# Designing a minibinder against a 4'-phosphopantetheinyl transferase domain

A helix-borne tryptophan, with its broad aromatic face, is the most distinctive residue of this binding site. Around it lie charged side chains and glycine-containing loops. The target is a 4'-phosphopantetheinyl transferase domain-containing protein from the Bacteroidota/Chlorobiota group, and the binder is a 63-residue minibinder with three helices. All structures and outcomes here are computational predictions, and none has been measured.

Target sequence: MPEADIIFEKITDNYNLKLAKFEENPEVLFQQICDDLSDDERTNFIKIKNNKRKVEWLGTRILMKNILGKYLKIHYDNKGNPYINNKKYISITHSGNYIGMIISNNEAVGIDTEFISDRILKTAHKFIPEKILQNINKENTLEKIYIHWCSKETLYKIKGGGGYDFKKDFILEPFQLKEKGEIISFIIKNQTNRYNLSYQFINQGNKKLLIVWYG

Starting binder: MLTFDEYIEENKEEIAEQLKIRQGNAQLVEIKAELYGGDYDKFMDEYQLAAKALYEQYLKEQQ

Every mutation is in the binder. Each variant is built on and compared with the parent sequence, meaning the best design so far.

1. Two loop mutations come first: asparagine 25 to arginine and lysine 42 to tyrosine. Asn25 hydrogen-bonds to the backbone of target Gly162 and Tyr164. Lys42 does likewise with target His94 and Thr113, and forms a salt bridge with Glu114. Incorporating the pair is predicted to reduce affinity sharply. No reliable binding pose emerges, perhaps because the bulkier side chains cannot reproduce those hydrogen bonds.

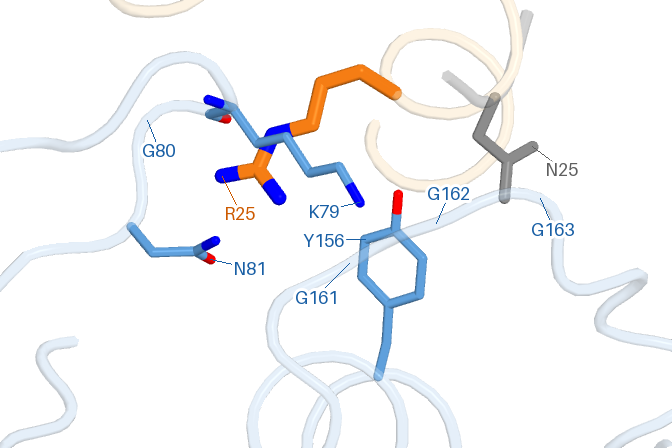
Asparagine 25 to arginine, overlaid on the parent's pose, with the old side chain gray, the new one orange, and target residues including Tyr156, Gly162 and Gly163 blue. In every panel, a dashed line is a polar contact in that particular model; only those that persist from model to model count as bonds in the text.

2. This variant changes lysine 32 to arginine and glutamate 34 to tyrosine in helix 2, and lysine 52 to proline in helix 3. Lys32 lies against target Trp149 and pairs with Glu153, Glu34 lies against target Thr123 and pairs with Lys126, and Lys52 grazes target Asn44. The computed verdict is greatly reduced binding. The binder finds no convincing position. Tyrosine gives up a charge and proline tends to break helices, so either could contribute.

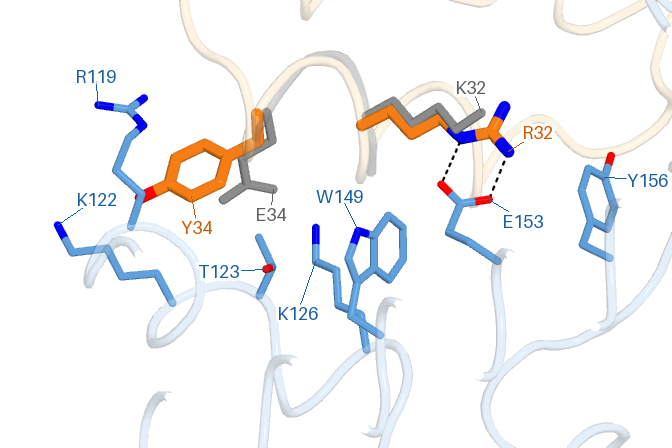
Glutamate 34 to tyrosine and lysine 32 to arginine, with target Lys126, Trp149 and Glu153.

3. Next come lysine 32 to glutamine, at the salt bridge with target Glu153, and aspartate 45 to leucine. Asp45, in helix 3, touches and hydrogen-bonds to target Tyr76. Bearing these substitutions, the binder is expected to bind less strongly. Gln32 still meets target Trp149 and hydrogen-bonds to Glu153, while Leu45 rests on Tyr76, which binder Leu49 now leaves. The lost salt bridge and Tyr76 hydrogen bond may outweigh new contacts made by binder Asn25 and Gln27.

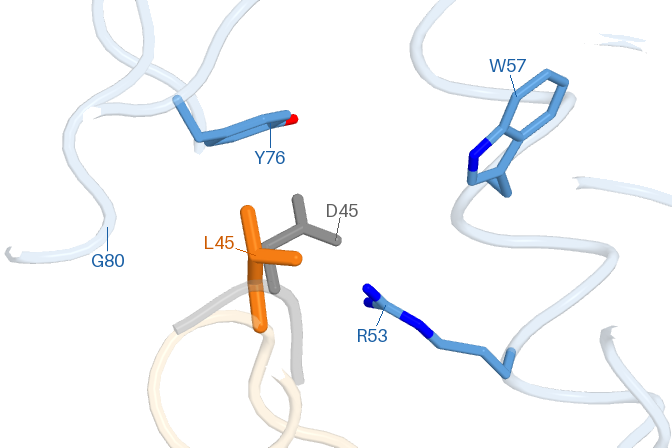
Aspartate 45 to leucine, with target Arg53, Trp57 and Tyr76.

4. The mutations are glycine 24 to glutamine in a loop, with glutamate 46 to phenylalanine and lysine 52 to methionine in helix 3. Gly24 brushes target Gly162 and Gly163, Glu46 sits against target Gly80, and Lys52 grazes target Asn44. Per the model, the combination lowers affinity. Gln24 contacts target Gly162 and makes a backbone hydrogen bond with Gly163, but Phe46 and Met52 find no lasting partner. Leaving these hydrophobic groups unused may cancel the gain.

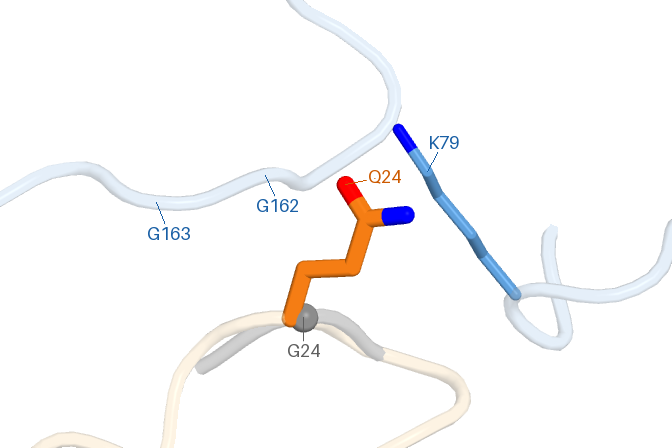
Glycine 24 to glutamine, with target Lys79, Gly162 and Gly163.

5. Here leucine 28 to methionine and lysine 32 to asparagine, both in helix 2, accompany lysine 52 to arginine at the interface's edge. Leu28 nestles among target Trp149, Tyr156 and Phe166, and Lys32 shares that tryptophan. This binder is predicted to engage the target far less tightly than the parent sequence does. Its placement is uncertain. Asparagine is probably too short to replace lysine, and flexible methionine may suit the aromatic cluster less well.

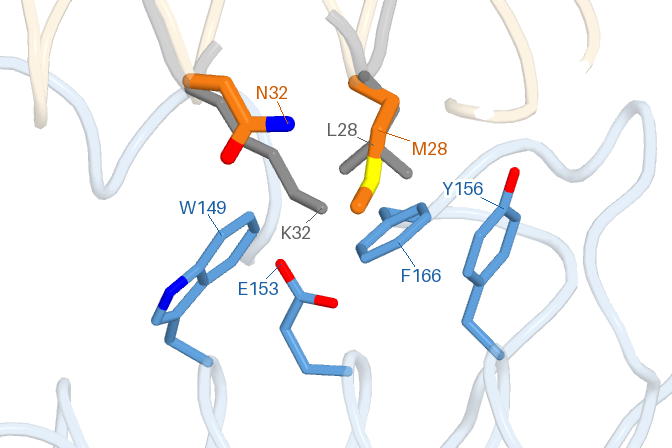
Leucine 28 to methionine and lysine 32 to asparagine, with target Trp149, Glu153, Tyr156 and Phe166.

6. This variant combines glutamine 23 to leucine, glycine 24 to threonine and glutamate 34 to isoleucine. Gln23, in helix 1, lightly contacts target Lys79, Tyr156 and Gly162. Gly24 skims the target's glycine loop, and Glu34 pairs with target Lys126. Incorporating these changes is expected to cut affinity steeply. No dependable complex is predicted. Isoleucine cannot form the salt bridge, and threonine may constrain the binder's turn.

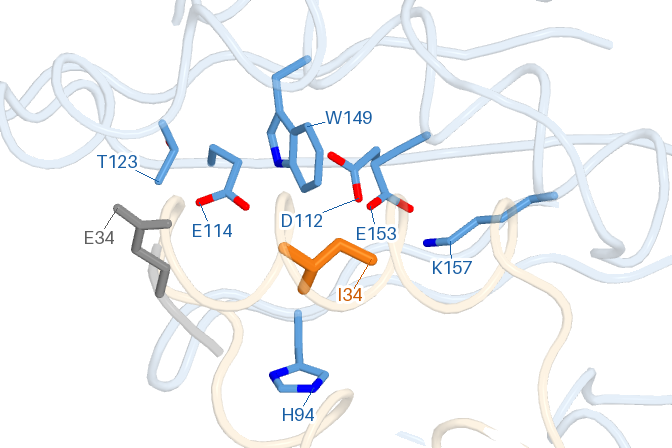
Glutamate 34 to isoleucine, overlaid on the parent's pose, with target Thr123, Trp149 and Glu153.

7. The mutations are glutamate 34 to arginine, leucine 35 to serine and aspartate 45 to histidine. Leu35, in helix 2, fits against target Arg119, Ile120 and Trp149, while Glu34 and Asp45 engage target Lys126 and Tyr76 respectively. The predicted verdict is much weaker binding, with no well-defined pose. Arginine may repel target Lys126, and small, polar serine probably leaves a hydrophobic surface uncovered.

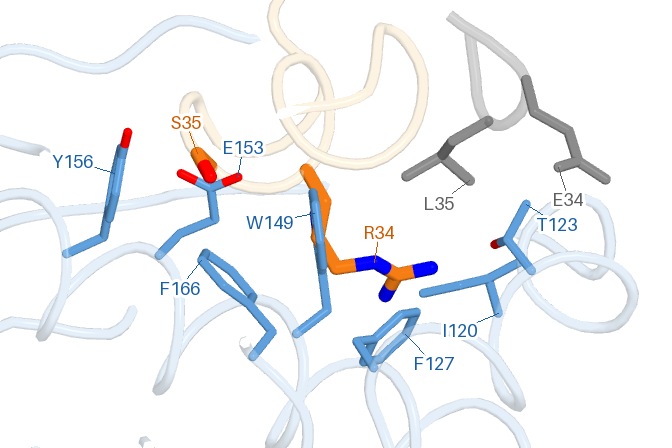
Leucine 35 to serine and glutamate 34 to arginine, overlaid on the parent's pose, with target Ile120, Thr123 and Trp149.

8. Now come asparagine 25 to histidine, glutamine 27 to lysine and leucine 49 to methionine. Asn25 hydrogen-bonds to the target's glycine loop, Gln27 in helix 2 just reaches target Asp165, and Leu49 in helix 3 leans on target Tyr76. Bearing these substitutions, the binder is modelled as binding far less strongly. It cannot be placed reliably, possibly because histidine's ring fails to match asparagine's hydrogen-bonding geometry.

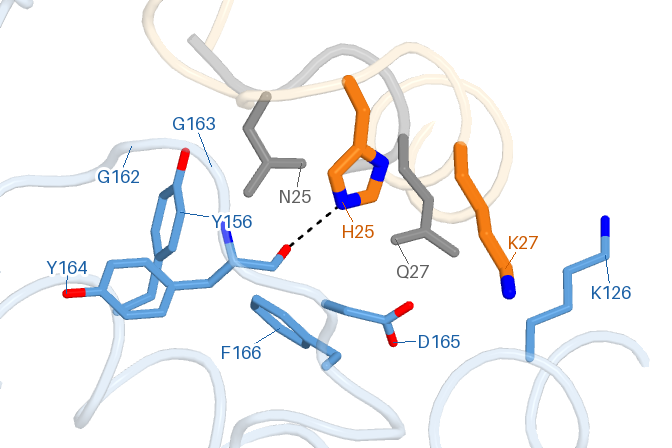
Asparagine 25 to histidine and glutamine 27 to lysine, with target Gly162, Tyr164 and Asp165.

9. This variant changes glutamine 23 to asparagine, asparagine 25 to leucine and phenylalanine 43 to leucine. Gln23 makes only glancing contacts, and Phe43, in the loop before helix 3, brushes target His94, whereas Asn25 bonds to target Gly162 and Tyr164. Per the model, affinity falls steeply. No clear pose results. Leucine is close to asparagine in size but has no side-chain amide, suggesting that size alone is insufficient at position 25.

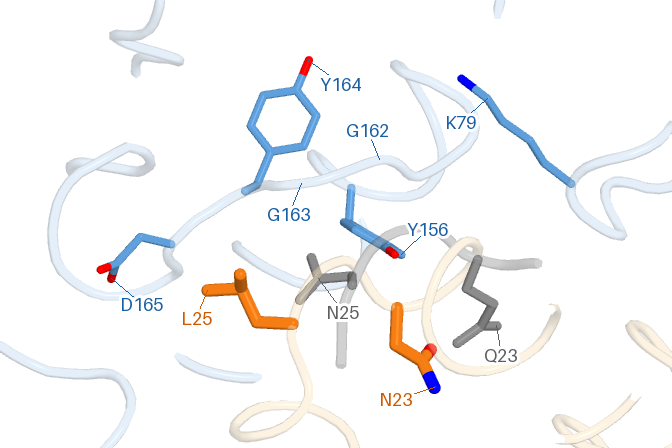
Asparagine 25 to leucine and glutamine 23 to asparagine, with target Lys79, Gly162 and Tyr164.

10. Lysine 32 to phenylalanine and lysine 42 to proline change the partners of target Glu153 and Glu114 respectively. The resulting binder is expected to engage the target much less tightly than the parent sequence. Its position is unresolved. Neither replacement can pair with a glutamate, and proline may also reshape the loop.

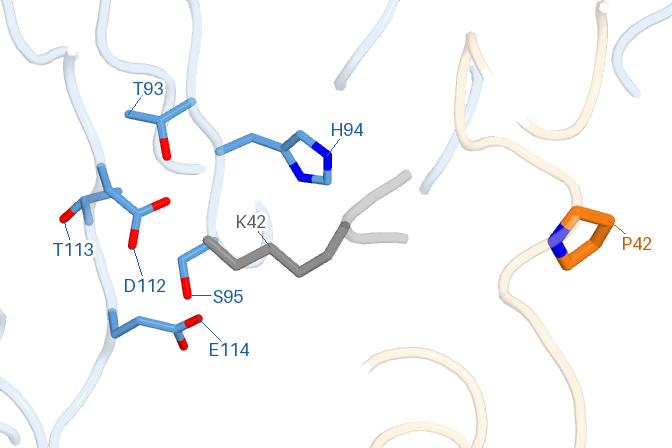
Lysine 42 to proline, overlaid on the parent's pose, with target His94, Thr113 and Glu114.

11. The mutations are isoleucine 31 to valine and aspartate 45 to glutamate. Ile31, in helix 2, rests against target Lys126 and Trp149, and Asp45 bonds to target Tyr76. Incorporating both is predicted to reduce affinity greatly. Each side chain changes by just one carbon, and without a trustworthy pose, the contacts do not explain so large a loss.

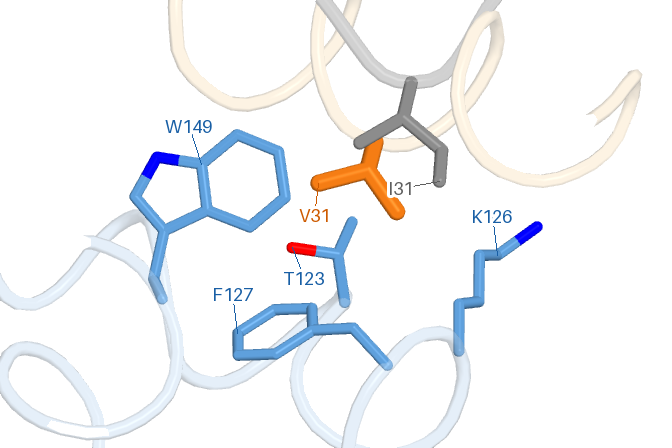
Isoleucine 31 to valine, with target Thr123, Lys126, Phe127 and Trp149.

12. Next are isoleucine 31 to serine, leucine 35 to lysine and leucine 49 to valine. Ile31 and Leu35 both cover target Trp149, and Leu49 meets target Tyr76. The modelled verdict is severely reduced binding. No credible arrangement appears, probably because polar and charged groups interrupt the hydrophobic face of helix 2.

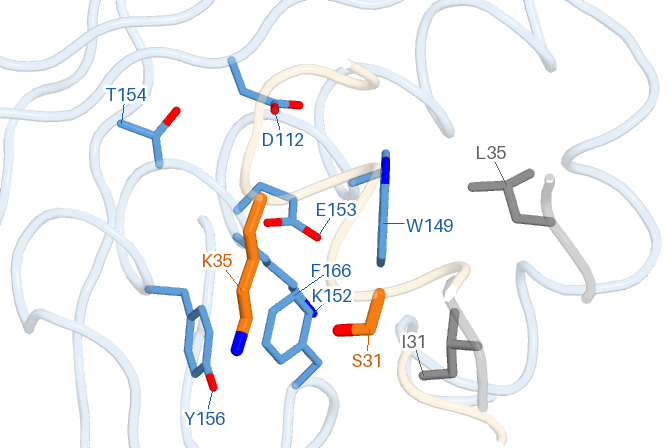
Leucine 35 to lysine and isoleucine 31 to serine, overlaid on the parent's pose, with target Trp149, Glu153 and Tyr156.

13. This variant pairs aspartate 45 to leucine with leucine 49 to methionine. The original residues sit a turn apart in helix 3, both against target Tyr76. Bearing these substitutions, the binder is predicted to bind far more strongly, and it becomes the parent sequence. Leu45 lies on target Tyr76, while Met49 reaches Asn78. A nonpolar side chain may suit the tyrosine ring better than a charged one. Neither mutation is tested alone, and their poor showing in variants 3 and 8 could reflect either their companions there or a need for each other.

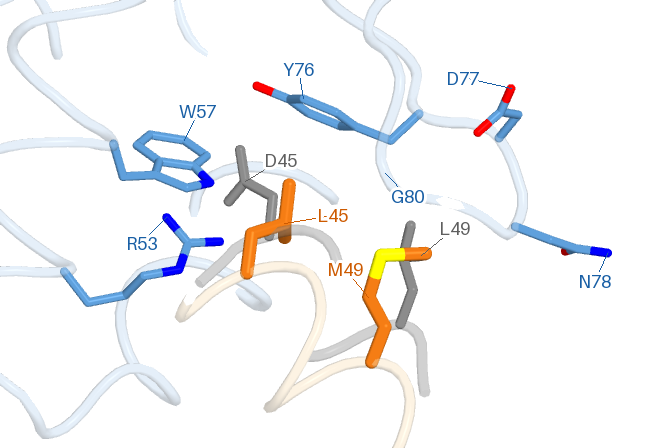
Aspartate 45 to leucine and leucine 49 to methionine, with target Tyr76 and Asn78.

14. The mutations are aspartate 5 to glutamate, tyrosine 36 to asparagine and phenylalanine 43 to asparagine. In the current parent, Asp5 in helix 1 grazes target Lys49, and Phe43 has no stable partner. Tyr36, in helix 2, hydrogen-bonds to target Glu114 and Trp149 and touches Arg119. This binder is computed to engage the target more tightly than the parent sequence, so all three mutations carry forward. Glu5 stays marginal, Asn36 makes no lasting contact, and Asn43 settles against target Arg53. The backbone of binder Leu35 now bonds to target Arg119, while binder Lys42 loses its bonds to the target backbone. A small repositioning may help, but the contacts do not clearly explain the gain.

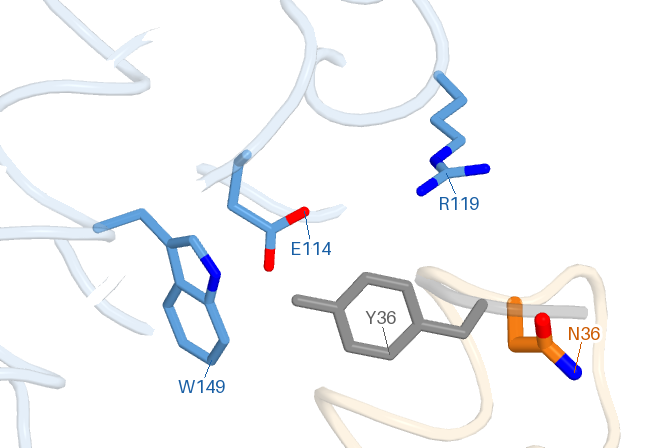
Tyrosine 36 to asparagine, with target Glu114, Arg119 and Trp149.

15. Here glutamate 34 to tyrosine joins asparagine 43 to tyrosine and glutamine 48 to glutamate. Glu34 pairs with target Lys126. Asn43 and Gln48 both touch target Arg53, with Gln48 donating or accepting a hydrogen bond from helix 3. Incorporating these mutations is expected to reduce affinity sharply, and the pose becomes uncertain. Although Glu48 might attract the arginine, losing the charge at position 34 is again a plausible cause.

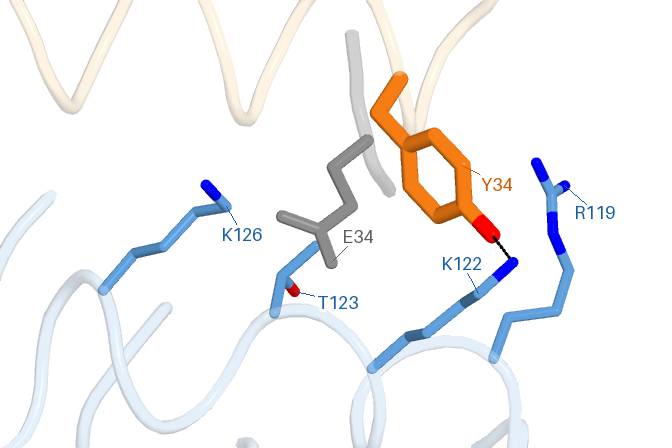
Glutamate 34 to tyrosine, with target Arg119, Lys122, Thr123 and Lys126.

16. Helix 1 receives arginine 22 to lysine and glutamine 23 to arginine. In this parent, Arg22 brushes target Asn78 and Lys79, while Gln23 rests on Lys79 and bonds to its backbone. The predicted verdict is much reduced binding. Lys22 keeps the light contacts, but Arg23 leaves target Lys79 and bonds through its own backbone to Tyr156. Farther away, binder Asn43 loses its packing and Gln48 its hydrogen bond with target Arg53. The longer, positive arginine may shift the binder, at a cost that new bonds from binder Gln27 do not repay.

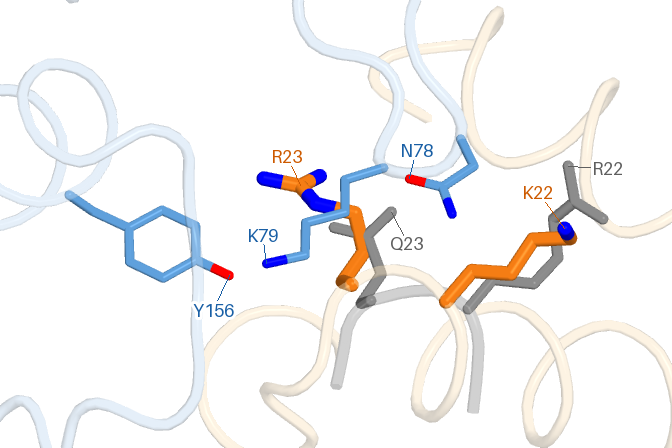
Glutamine 23 to arginine and arginine 22 to lysine, with target Asn78, Lys79 and Tyr156.

17. This variant changes asparagine 25 to valine and glutamate 46 to histidine. Asn25 bonds to the backbone of target Gly162 and Tyr164 and touches Gly163, while Glu46 skims target Lys79. Per the model, the pair greatly lowers affinity. No reliable pose remains, plausibly because valine's side chain cannot hydrogen-bond to the glycine loop.

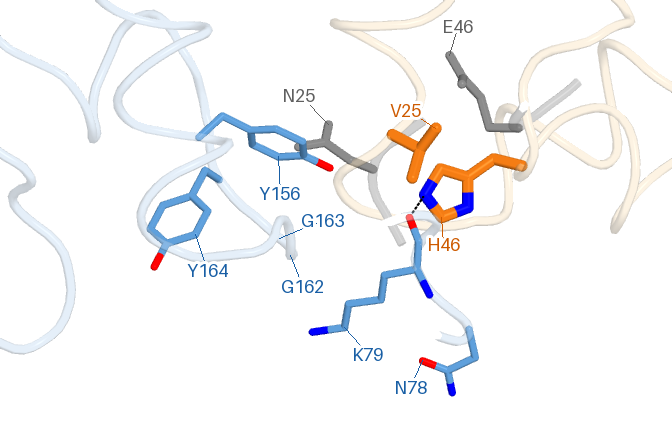
Asparagine 25 to valine and glutamate 46 to histidine, with target Lys79, Gly162, Gly163 and Tyr164.

The best design overall is variant 14, predicted to bind far better than the starting binder. It carries aspartate 5 to glutamate, tyrosine 36 to asparagine, phenylalanine 43 to asparagine, aspartate 45 to leucine and leucine 49 to methionine.

Final binder: MLTFEEYIEENKEEIAEQLKIRQGNAQLVEIKAELNGGDYDKNMLEYQMAAKALYEQYLKEQQ

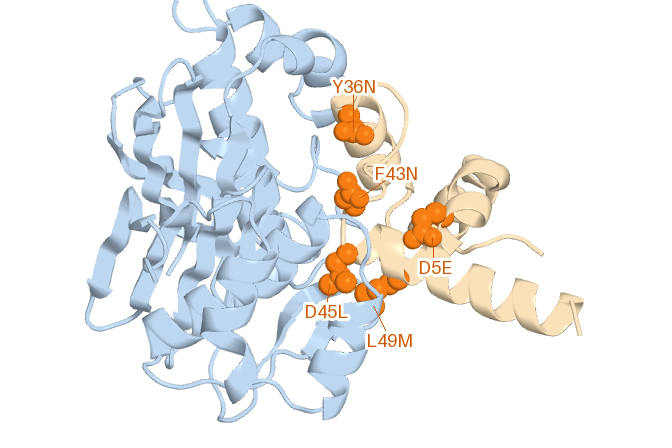
The final complex, with the target pale blue, the binder pale orange, and side chains that differ from the start as orange spheres.

Because mutations always come in groups, the lessons for single positions are inferences. The predictions favor a hydrophobic face of binder Leu28, Ile31 and Leu35 over target Trp149, flanked by complementary charges: binder Lys32 for target Glu153, and binder Glu34 for target Lys126. They favor amides where the target offers backbone, with binder Asn25 at the glycine loop and Gln23 at target Lys79. In helix 3, they favor nonpolar Leu45 and Met49 together, against target Tyr76 and Asn78, with binder Asn43 and Gln48 beside target Arg53. An aromatic ring at binder position 36 appears dispensable. The changes to avoid, on these predictions, are replacing Asn25 or Lys32, removing the negative charge at position 34, and shrinking or adding polarity to the hydrophobic residues of helix 2.